The starting nanobody sat across helices and strands of a NIPSNAP family containing protein from Dickeya, using all three CDRs. Every structure and outcome here was computed, and none was measured.

Target: MSVFQLRTYTLKTAAAASQYAEIWYRHIESLKLFHIETHGVFRPQENDRQVVALVSYADGVDIQATTLAYMSSDAFHADMAGFEMAMIENVEETQLIALPASPLQ

Starting nanobody: EVQLVESGGGLVQPGGSLRLSCAASGFILSLFGMSWVRQAPGKGLEWIGRINFAGSIKYNPSLKSLVTISRDNSKNTLYLQMNSLRAEDTATYYCARHKLFSHRIDYWGQGTTVTVSS

Here is the predicted structure of the unmutated complex.
């Protein structure tokens, strides 16, 4: 069964968050190369320094190894070109298992 | 296979400075969050600061003016610069690796001891 992750990125500034939100447009496609599916990318209405993404990993995948491979990849680096990585202040993730009959499985 | 080895500890006079090193092996240091933590004799653990995978640094507010965290990715090494040292900074200093995108620590170094004494 797929494992879902809700990922919350906090950026040092609102401008960096807007810039990082645009990068997620490219991340949606590059993550597919690693069998990571994006189910939604969001901006919290009450926090203009955050970007939130819901992703999932294929069954039986070592999530940590897959994530490390993605972050080391040419595709990831191309997505991040021109963005100052240190503007990412914090990343929080919550691993989730879909409940029976949940629309996302 | 994952190892963290601290060095640079020793005896230093009050007001002095010291730079600690943490040599990492078995993983790429720049892909993980890393922390410095200290433990004074007979006391609990005190978090000093963390550098995240992206290079952003946060410090314990009470220590912020006294310490600087940095890293050299080409040497796979984390640093802690300490200035204006006081007797209360006497402690064993540990570097620690966080699980990916987590505040949870999954590996600790053996520690290096700093003694601040007249």
């Amino acid at each position: 069964m797929s494992v879902f992750q809700l990922r919350t990125y906090t950026l040092k500034t609102a401008a960096a968050a807007s810039q990082y939100a645009e990068i997620w447009y490219r991340h949606i496609e590059s993550l597919k190369l690693f069998h990571i599916e994006t189910h939604g990318v969001f901006r919290p209405q009450e926090n203009d320094r955050q970007v939130v993404a819901l992703v999932s990993y294929a069954d039986g995948v070592d999530i940590q190894a897959t994530t490390l491979a993605y972050m080391s990849s040419d595709a990831f680096h191309a997505d991040m070109a021109g963005f100052e990585m240190a503007m990412i202040e914090n990343v929080e993730e919550t691993q989730l298992i879909a409940l029976p009959a949940s629309p996302l499985q | 296979e994952v190892q963290l080895v601290e060095s640079g500890g020793g005896l230093v006079q009050p007001g002095g400075s010291l730079r600690l090193s943490c040599a990492a092996s078995g993983f790429i240091l720049s892909l993980f969050g890393m922390s410095w933590v200290r433990q004074a004799p007979g006391k609990g653990l005190e978090w000093i600061g963390r550098i995240n995978f992206a290079g952003s640094i946060k410090y314990n507010p009470s220590l912020k003016s006294l310490v600087t965290i940095s890293r050299d990715n080409s040497k796979n090494t984390l640093y802690l610069q300490m200035n204006s040292l006081r007797a209360e900074d006497t402690a064993t200093y540990y570097c620690a690796r966080h699980k990916l995108f987590s505040h949870r620590i999954d590996y600790w170094g053996q520690g290096t001891t700093v003694t601040v004494s007249s």

Numbering is sequential along each chain, with no antibody scheme. In CDR1, Leu31 and Phe32 leaned on the target helix carrying Leu68. In CDR2, Asn52 and Ala54 hydrogen-bonded to target backbone, while Phe53 nestled among target Met71, Met85, Ile88 and Val91. CDR3 placed Leu100 on the same helix as CDR1, and Phe101 between that helix and the strands. This design was the first reference, the one to beat.

## Round 1: Ala54 and Ser56

Methionine went in place of Ala54 and phenylalanine in place of Ser56. Ala54 had touched target Met85 and Ile88 and shared a backbone hydrogen bond with Ala86; Ser56 had only grazed the surface. The pair was expected to reduce affinity. No reliable pose emerged, though crowding at position 54 was plausible.

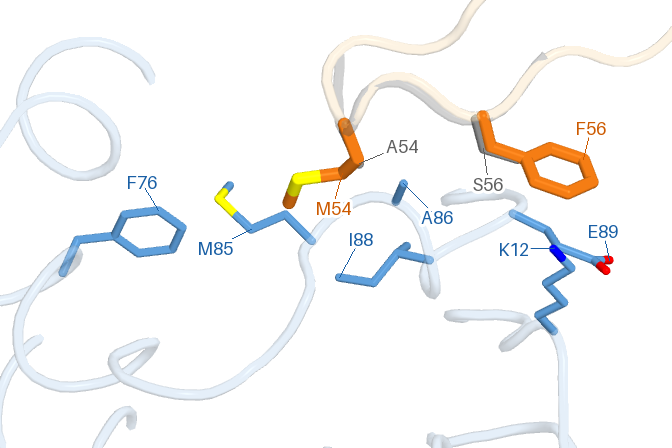
Methionine at 54 and phenylalanine at 56 (orange; old side chains gray) near target Lys12, Met85 and Ile88 (blue). The close-ups each come from a single predicted structure, whose polar contacts are dashed; the text goes by what most predictions agree on, which may be fewer bonds.

## Round 2: Leu31 and His103

Valine took the place of Leu31, which lay against target Leu68 and Met71, and leucine that of His103, which brushed target Asn90. Predicted affinity fell. Without a dependable pose, the cause stayed unclear.

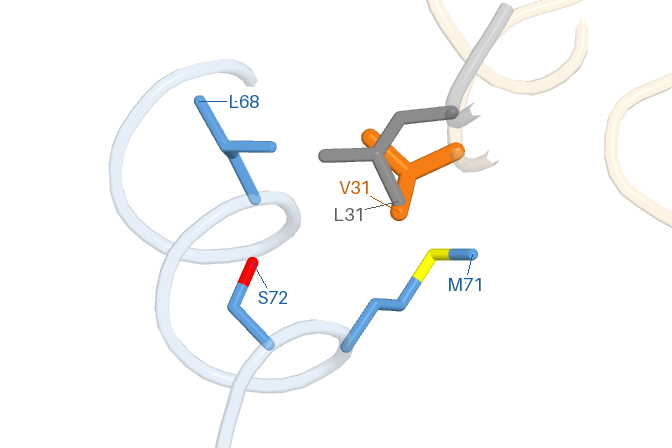
Valine in place of Leu31, by target Leu68 and Met71.

## Round 3: Arg50 and Leu100

This round put threonine in place of Arg50, which skimmed target Asn90, and isoleucine in place of Leu100, which touched target Gln64, Thr67 and Leu68. Expected to enhance affinity, both entered the reference. Ile100 kept those contacts, reached target Met71 and hydrogen-bonded through its backbone to Gln64. Thr50 made no lasting contact, and binder Lys58 left target Glu89. A closer fit to the helix may have outweighed the losses.

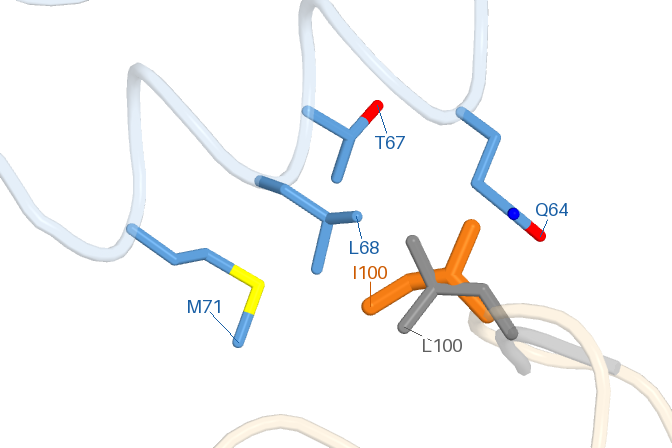
Isoleucine in place of Leu100, with target Gln64, Thr67, Leu68 and Met71.

## Round 4: Phe101 and Asp106

Leucine was tried in place of Phe101, with threonine in place of Asp106. The ring had touched target Arg7, Thr67, Met71, Val91 and Glu93; the aspartate had grazed Gln64. These substitutions were expected to reduce affinity. Leu101 missed Val91 and Glu93, suggesting insufficient reach. Thr106 held no contact, and binder Ile100 lost target Leu68.

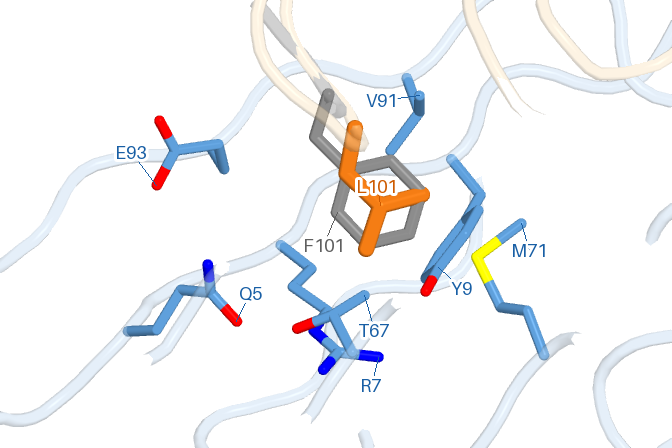
Leucine in place of Phe101, among target Arg7, Met71, Val91 and Glu93.

## Round 5: Ser56 and His103

Next came phenylalanine in place of Ser56, which lightly met target Lys12, Ala86, Ile88 and Glu89, and serine in place of His103, now without a stable partner. The combination was expected to enhance affinity greatly and became the reference. Phe56 rested against Lys12, Ala86 and Glu89, while Ser103 made no persistent contact. The ring probably covered surface that serine could scarcely reach.

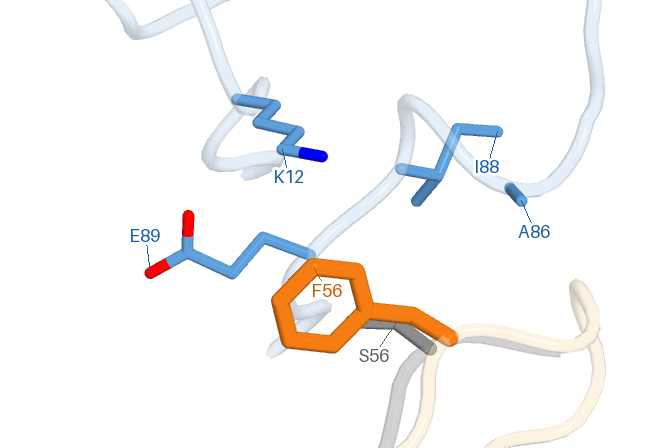
Phenylalanine in place of Ser56, beside target Lys12, Ala86 and Glu89.

## Round 6: Phe101

Serine went in place of Phe101, which by now supplemented its packing with a backbone hydrogen bond to target Glu93. A reduction in affinity was predicted. Ser101 hydrogen-bonded to target Arg7, and binder Ser102 and Arg104 to Glu93, but these polar gains apparently could not repay the lost ring packing.

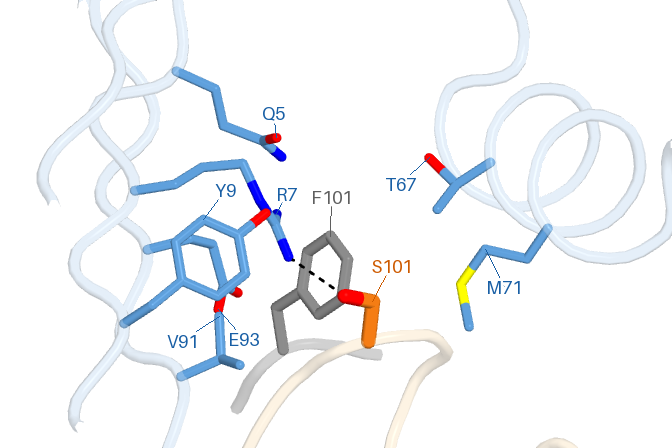
Serine in place of Phe101, with target Arg7 and Glu93.

## Round 7: Thr50

Arginine returned in place of Thr50, which had no steady hold on the target. This was expected to enhance affinity and was carried forward. Arg50 only brushed target Asn90, so contacts explained little. The reversal did suggest that Ile100 had supplied the gain in round 3.

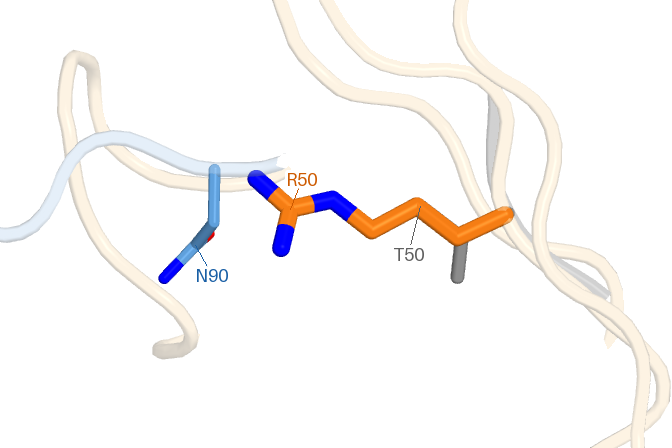
Arginine in place of Thr50, near target Asn90.

## Round 8: Ala54 and Phe56

Lysines were put in place of Ala54, which sat against target Met85 and Ile88, and Phe56, which covered target Lys12, Ala86 and Glu89. Predicted affinity dropped sharply, with no trustworthy pose. Bulk and charge beside nonpolar residues, or repulsion from Lys12, could have contributed.

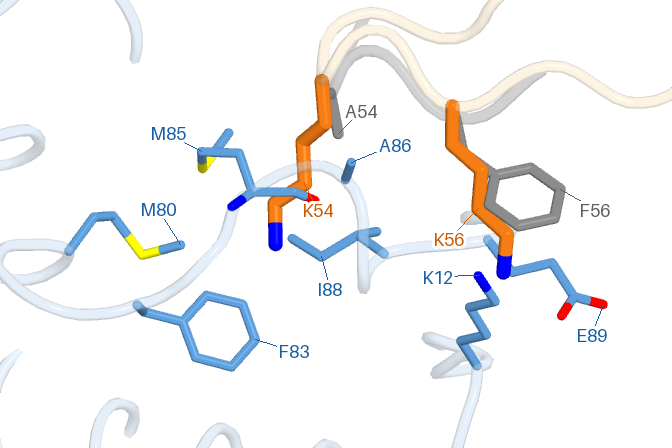
Lysines at 54 and 56, overlaid on the reference pose near target Lys12, Met85 and Ile88.

## Round 9: Phe101

Methionine stood in place of Phe101, the ring spanning target helix and strands. The substitution was expected to reduce affinity. Met101 retained only target Arg7 and Val91, and binder Phe56 lost target Ala86. A flexible hydrophobic chain seemed a poor stand-in for a flat ring.

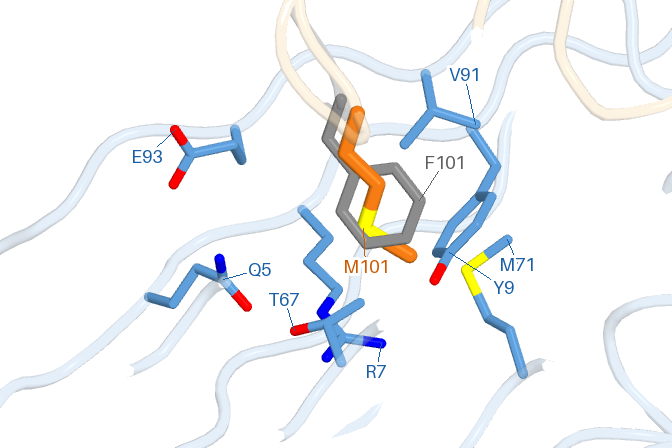
Methionine in place of Phe101, with target Arg7, Met71 and Val91.

## Round 10: Asn52 and Ala54

Methionine went in place of Asn52, which hydrogen-bonded to the backbone of target Ile88 and Glu89, and leucine in place of Ala54, next to target Met85. Together they were expected to reduce affinity severely. No pose was convincing, but methionine's side chain cannot donate those bonds, and leucine may have been too large.

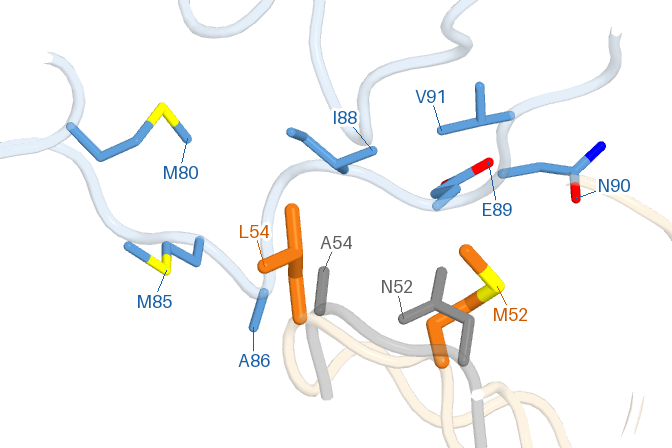
Methionine at 52 and leucine at 54, near target Met85, Ile88 and Glu89.

## Round 11: Arg50

Leucine was tried in place of Arg50, at the edge of target Asn90. Affinity was expected to stay about the same, and the reference kept arginine. Leu50 found no stable partner, and binder Leu31 lost target Met71. Positive charge therefore seemed unnecessary here.

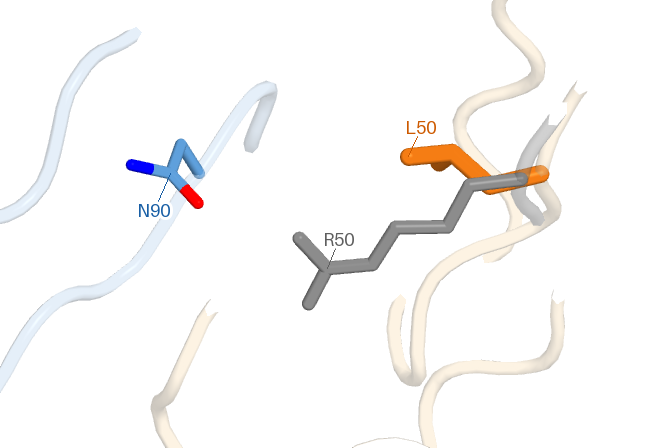
Leucine in place of Arg50, near target Asn90.

## Round 12: Phe101

Arginine took the place of Phe101, whose target neighbours included Arg7, Met71 and Val91. A large loss of affinity was predicted, and the binder could not be placed reliably. Putting a positive charge into a partly nonpolar site beside Arg7 was probably costly.

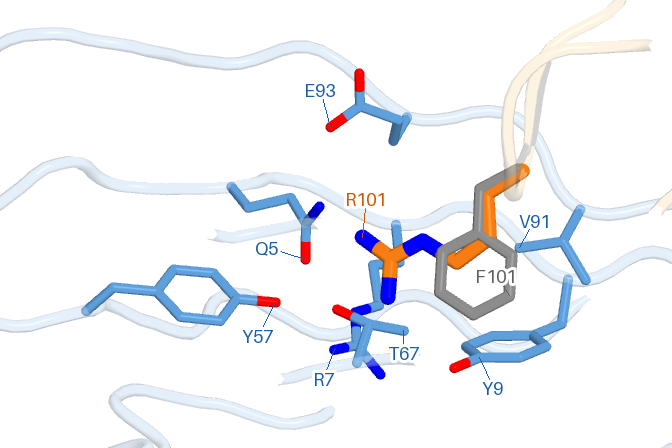
Arginine in place of Phe101, overlaid on the reference pose near target Arg7, Val91 and Glu93.

## Round 13: Phe101 and Ser103

This variant had valine in place of the helix-to-strand bridge Phe101, and proline in place of Ser103, whose backbone now hydrogen-bonded to target Glu92. It was expected to reduce affinity greatly. Val101 reached only target Met71 and Val91; Pro103 touched Glu92 without the bond. Either loss could have mattered.

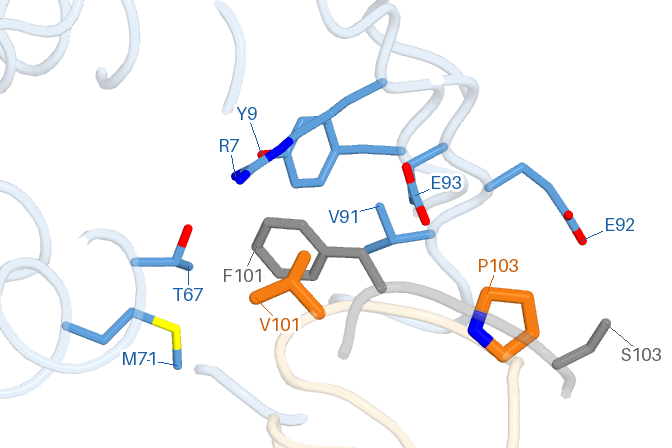
Valine at 101 and proline at 103, with target Met71, Val91 and Glu92.

## Round 14: Phe56 and Phe101

Asparagine went in place of Phe56, which lay on target Lys12, Ala86 and Glu89, and tyrosine in place of Phe101, backbone-bonded to target Glu93. Modelled affinity fell steeply. Tyr101 kept the packing but not that bond. Asn56 hydrogen-bonded to Lys12 and the backbone of target Ala86 and Ile88, while binder Ala54 and Asn52 lost their bonds to those two residues. The new bonds may have displaced established ones, though tyrosine's share was unresolved.

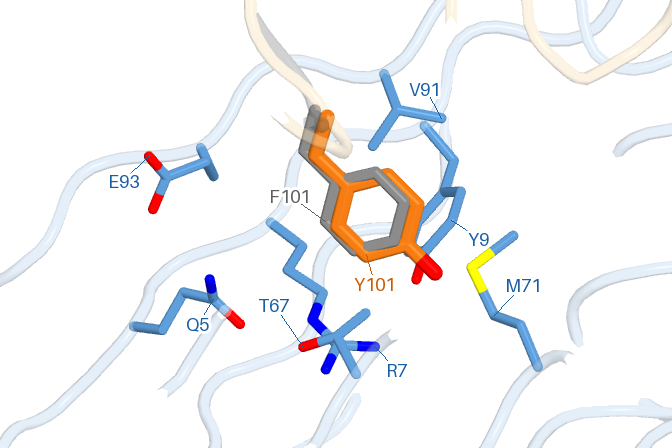
Tyrosine in place of Phe101, among target Arg7, Met71 and Glu93.

## Round 15: Leu31 and Phe32

CDR1 received isoleucine in place of Leu31, which touched target Leu68 and Met71, and tyrosine in place of Phe32, which touched target Gln64 and Leu68. The pair was expected to reduce affinity. Ile31 kept both partners, and Tyr32 hydrogen-bonded to Gln64 but left Leu68. Binder Ile28 picked up Leu68, yet Ile100 lost it and Met71, suggesting disturbed packing along the helix.

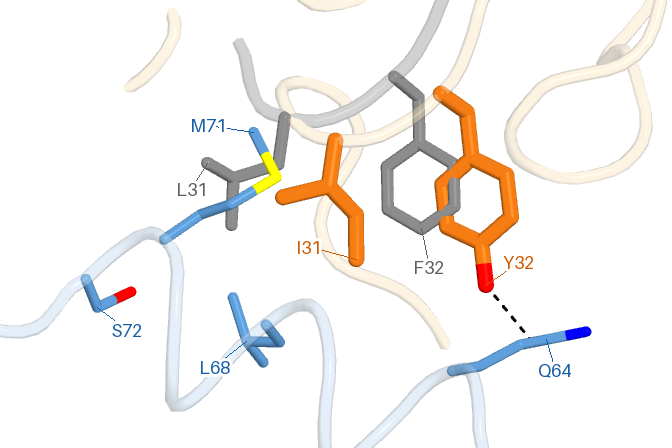
Isoleucine at 31 and tyrosine at 32, by target Gln64, Leu68 and Met71.

## Round 16: Phe56

Serine was restored in place of Phe56, the ring over target Lys12, Ala86 and Glu89. The prediction was reduced affinity. Ser56 merely skimmed that patch, and although binder Arg50 gained a hydrogen bond to target Asn90, this lone reversal indicated that the ring itself contributed.

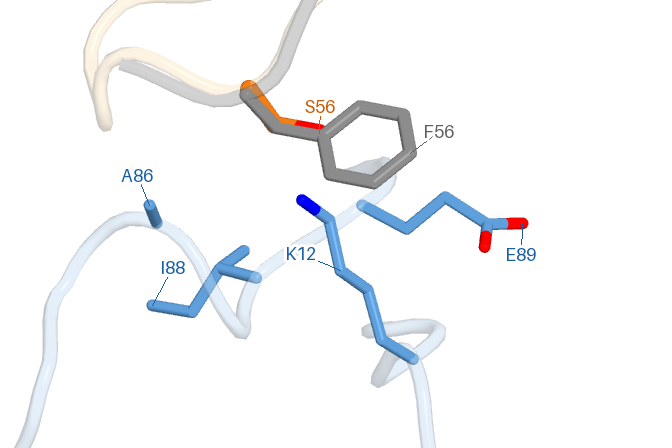
Serine in place of Phe56, beside target Lys12, Ala86 and Glu89.

## Round 17: Phe56 and Ser103

Alanine was put in place of Phe56, on that same patch, and asparagine in place of Ser103, backbone-bonded to target Glu92. This was expected to reduce affinity substantially. Ala56 hardly reached the patch, and Asn103 only grazed target Asn90. Losing both packing and bond probably compounded the cost.

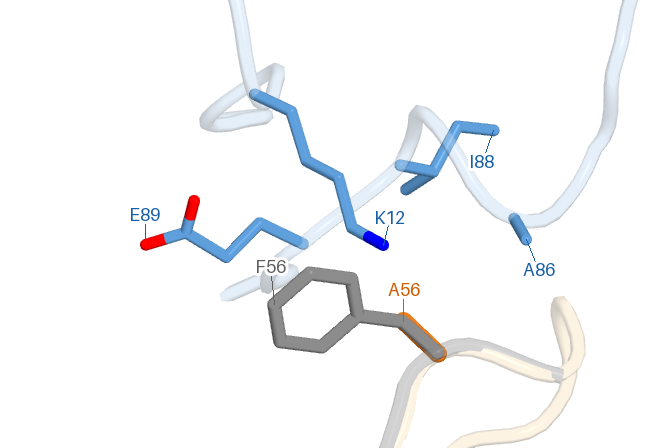
Alanine in place of Phe56, near target Lys12, Ala86 and Glu89.

## Round 18: Asn52 and Ala54

Phenylalanine went in place of Asn52 and glycine in place of Ala54, both hydrogen-bonding partners of the target backbone. A steep reduction in affinity was expected. Phe52 lay against target Glu89 and Asn90 without asparagine's bonds. Gly54 kept the bond to target Ala86 but lost Met85 and Ile88, and binder Phe56 left target Lys12. The new ring apparently could not compensate.

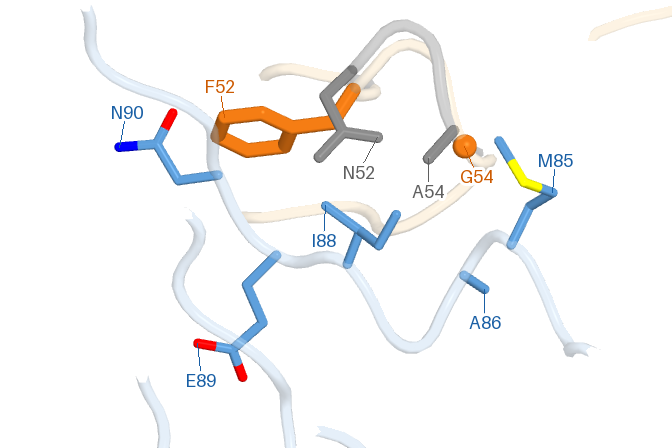
Phenylalanine at 52 and glycine at 54, with target Ala86, Glu89 and Asn90.

## What the target wanted

The best design was the reference from round 7, expected to enhance affinity greatly over the start. It carried phenylalanine in place of Ser56, isoleucine in place of Leu100 and serine in place of His103, and its interface was modelled with confidence.

Final nanobody: EVQLVESGGGLVQPGGSLRLSCAASGFILSLFGMSWVRQAPGKGLEWIGRINFAGFIKYNPSLKSLVTISRDNSKNTLYLQMNSLRAEDTATYYCARHKIFSSRIDYWGQGTTVTVSS

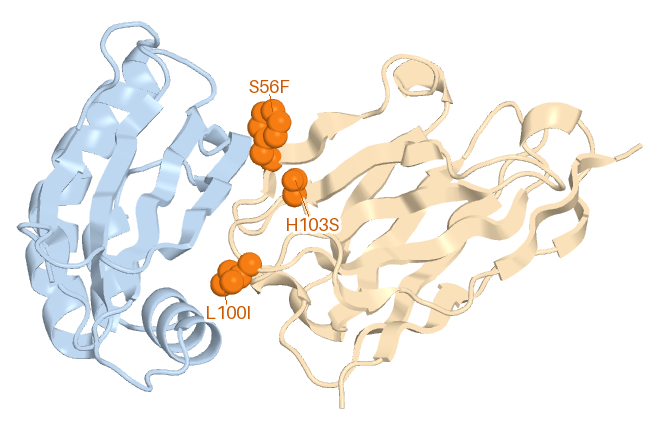
The final complex, with the target pale blue, the binder pale orange and the changed side chains as orange spheres.

The predictions favored phenylalanine at binder position 101, bridging the target's helix and strands, and another at 56, covering target Lys12, Ala86 and Glu89. Along the helix they favored nonpolar Leu31, Phe32 and Ile100. In CDR2 they favored keeping hydrogen-bonding Asn52 and small Ala54, although these were changed only in pairs; Phe53 packed broadly but was never varied. Ser103 suited a backbone bond to target Glu92, though its effect was never isolated, and position 50 accepted arginine or leucine.

The predictions argued against smaller, flexible or charged side chains at 101, against bulk at 54, and against trading aromatic packing for extra hydrogen bonds.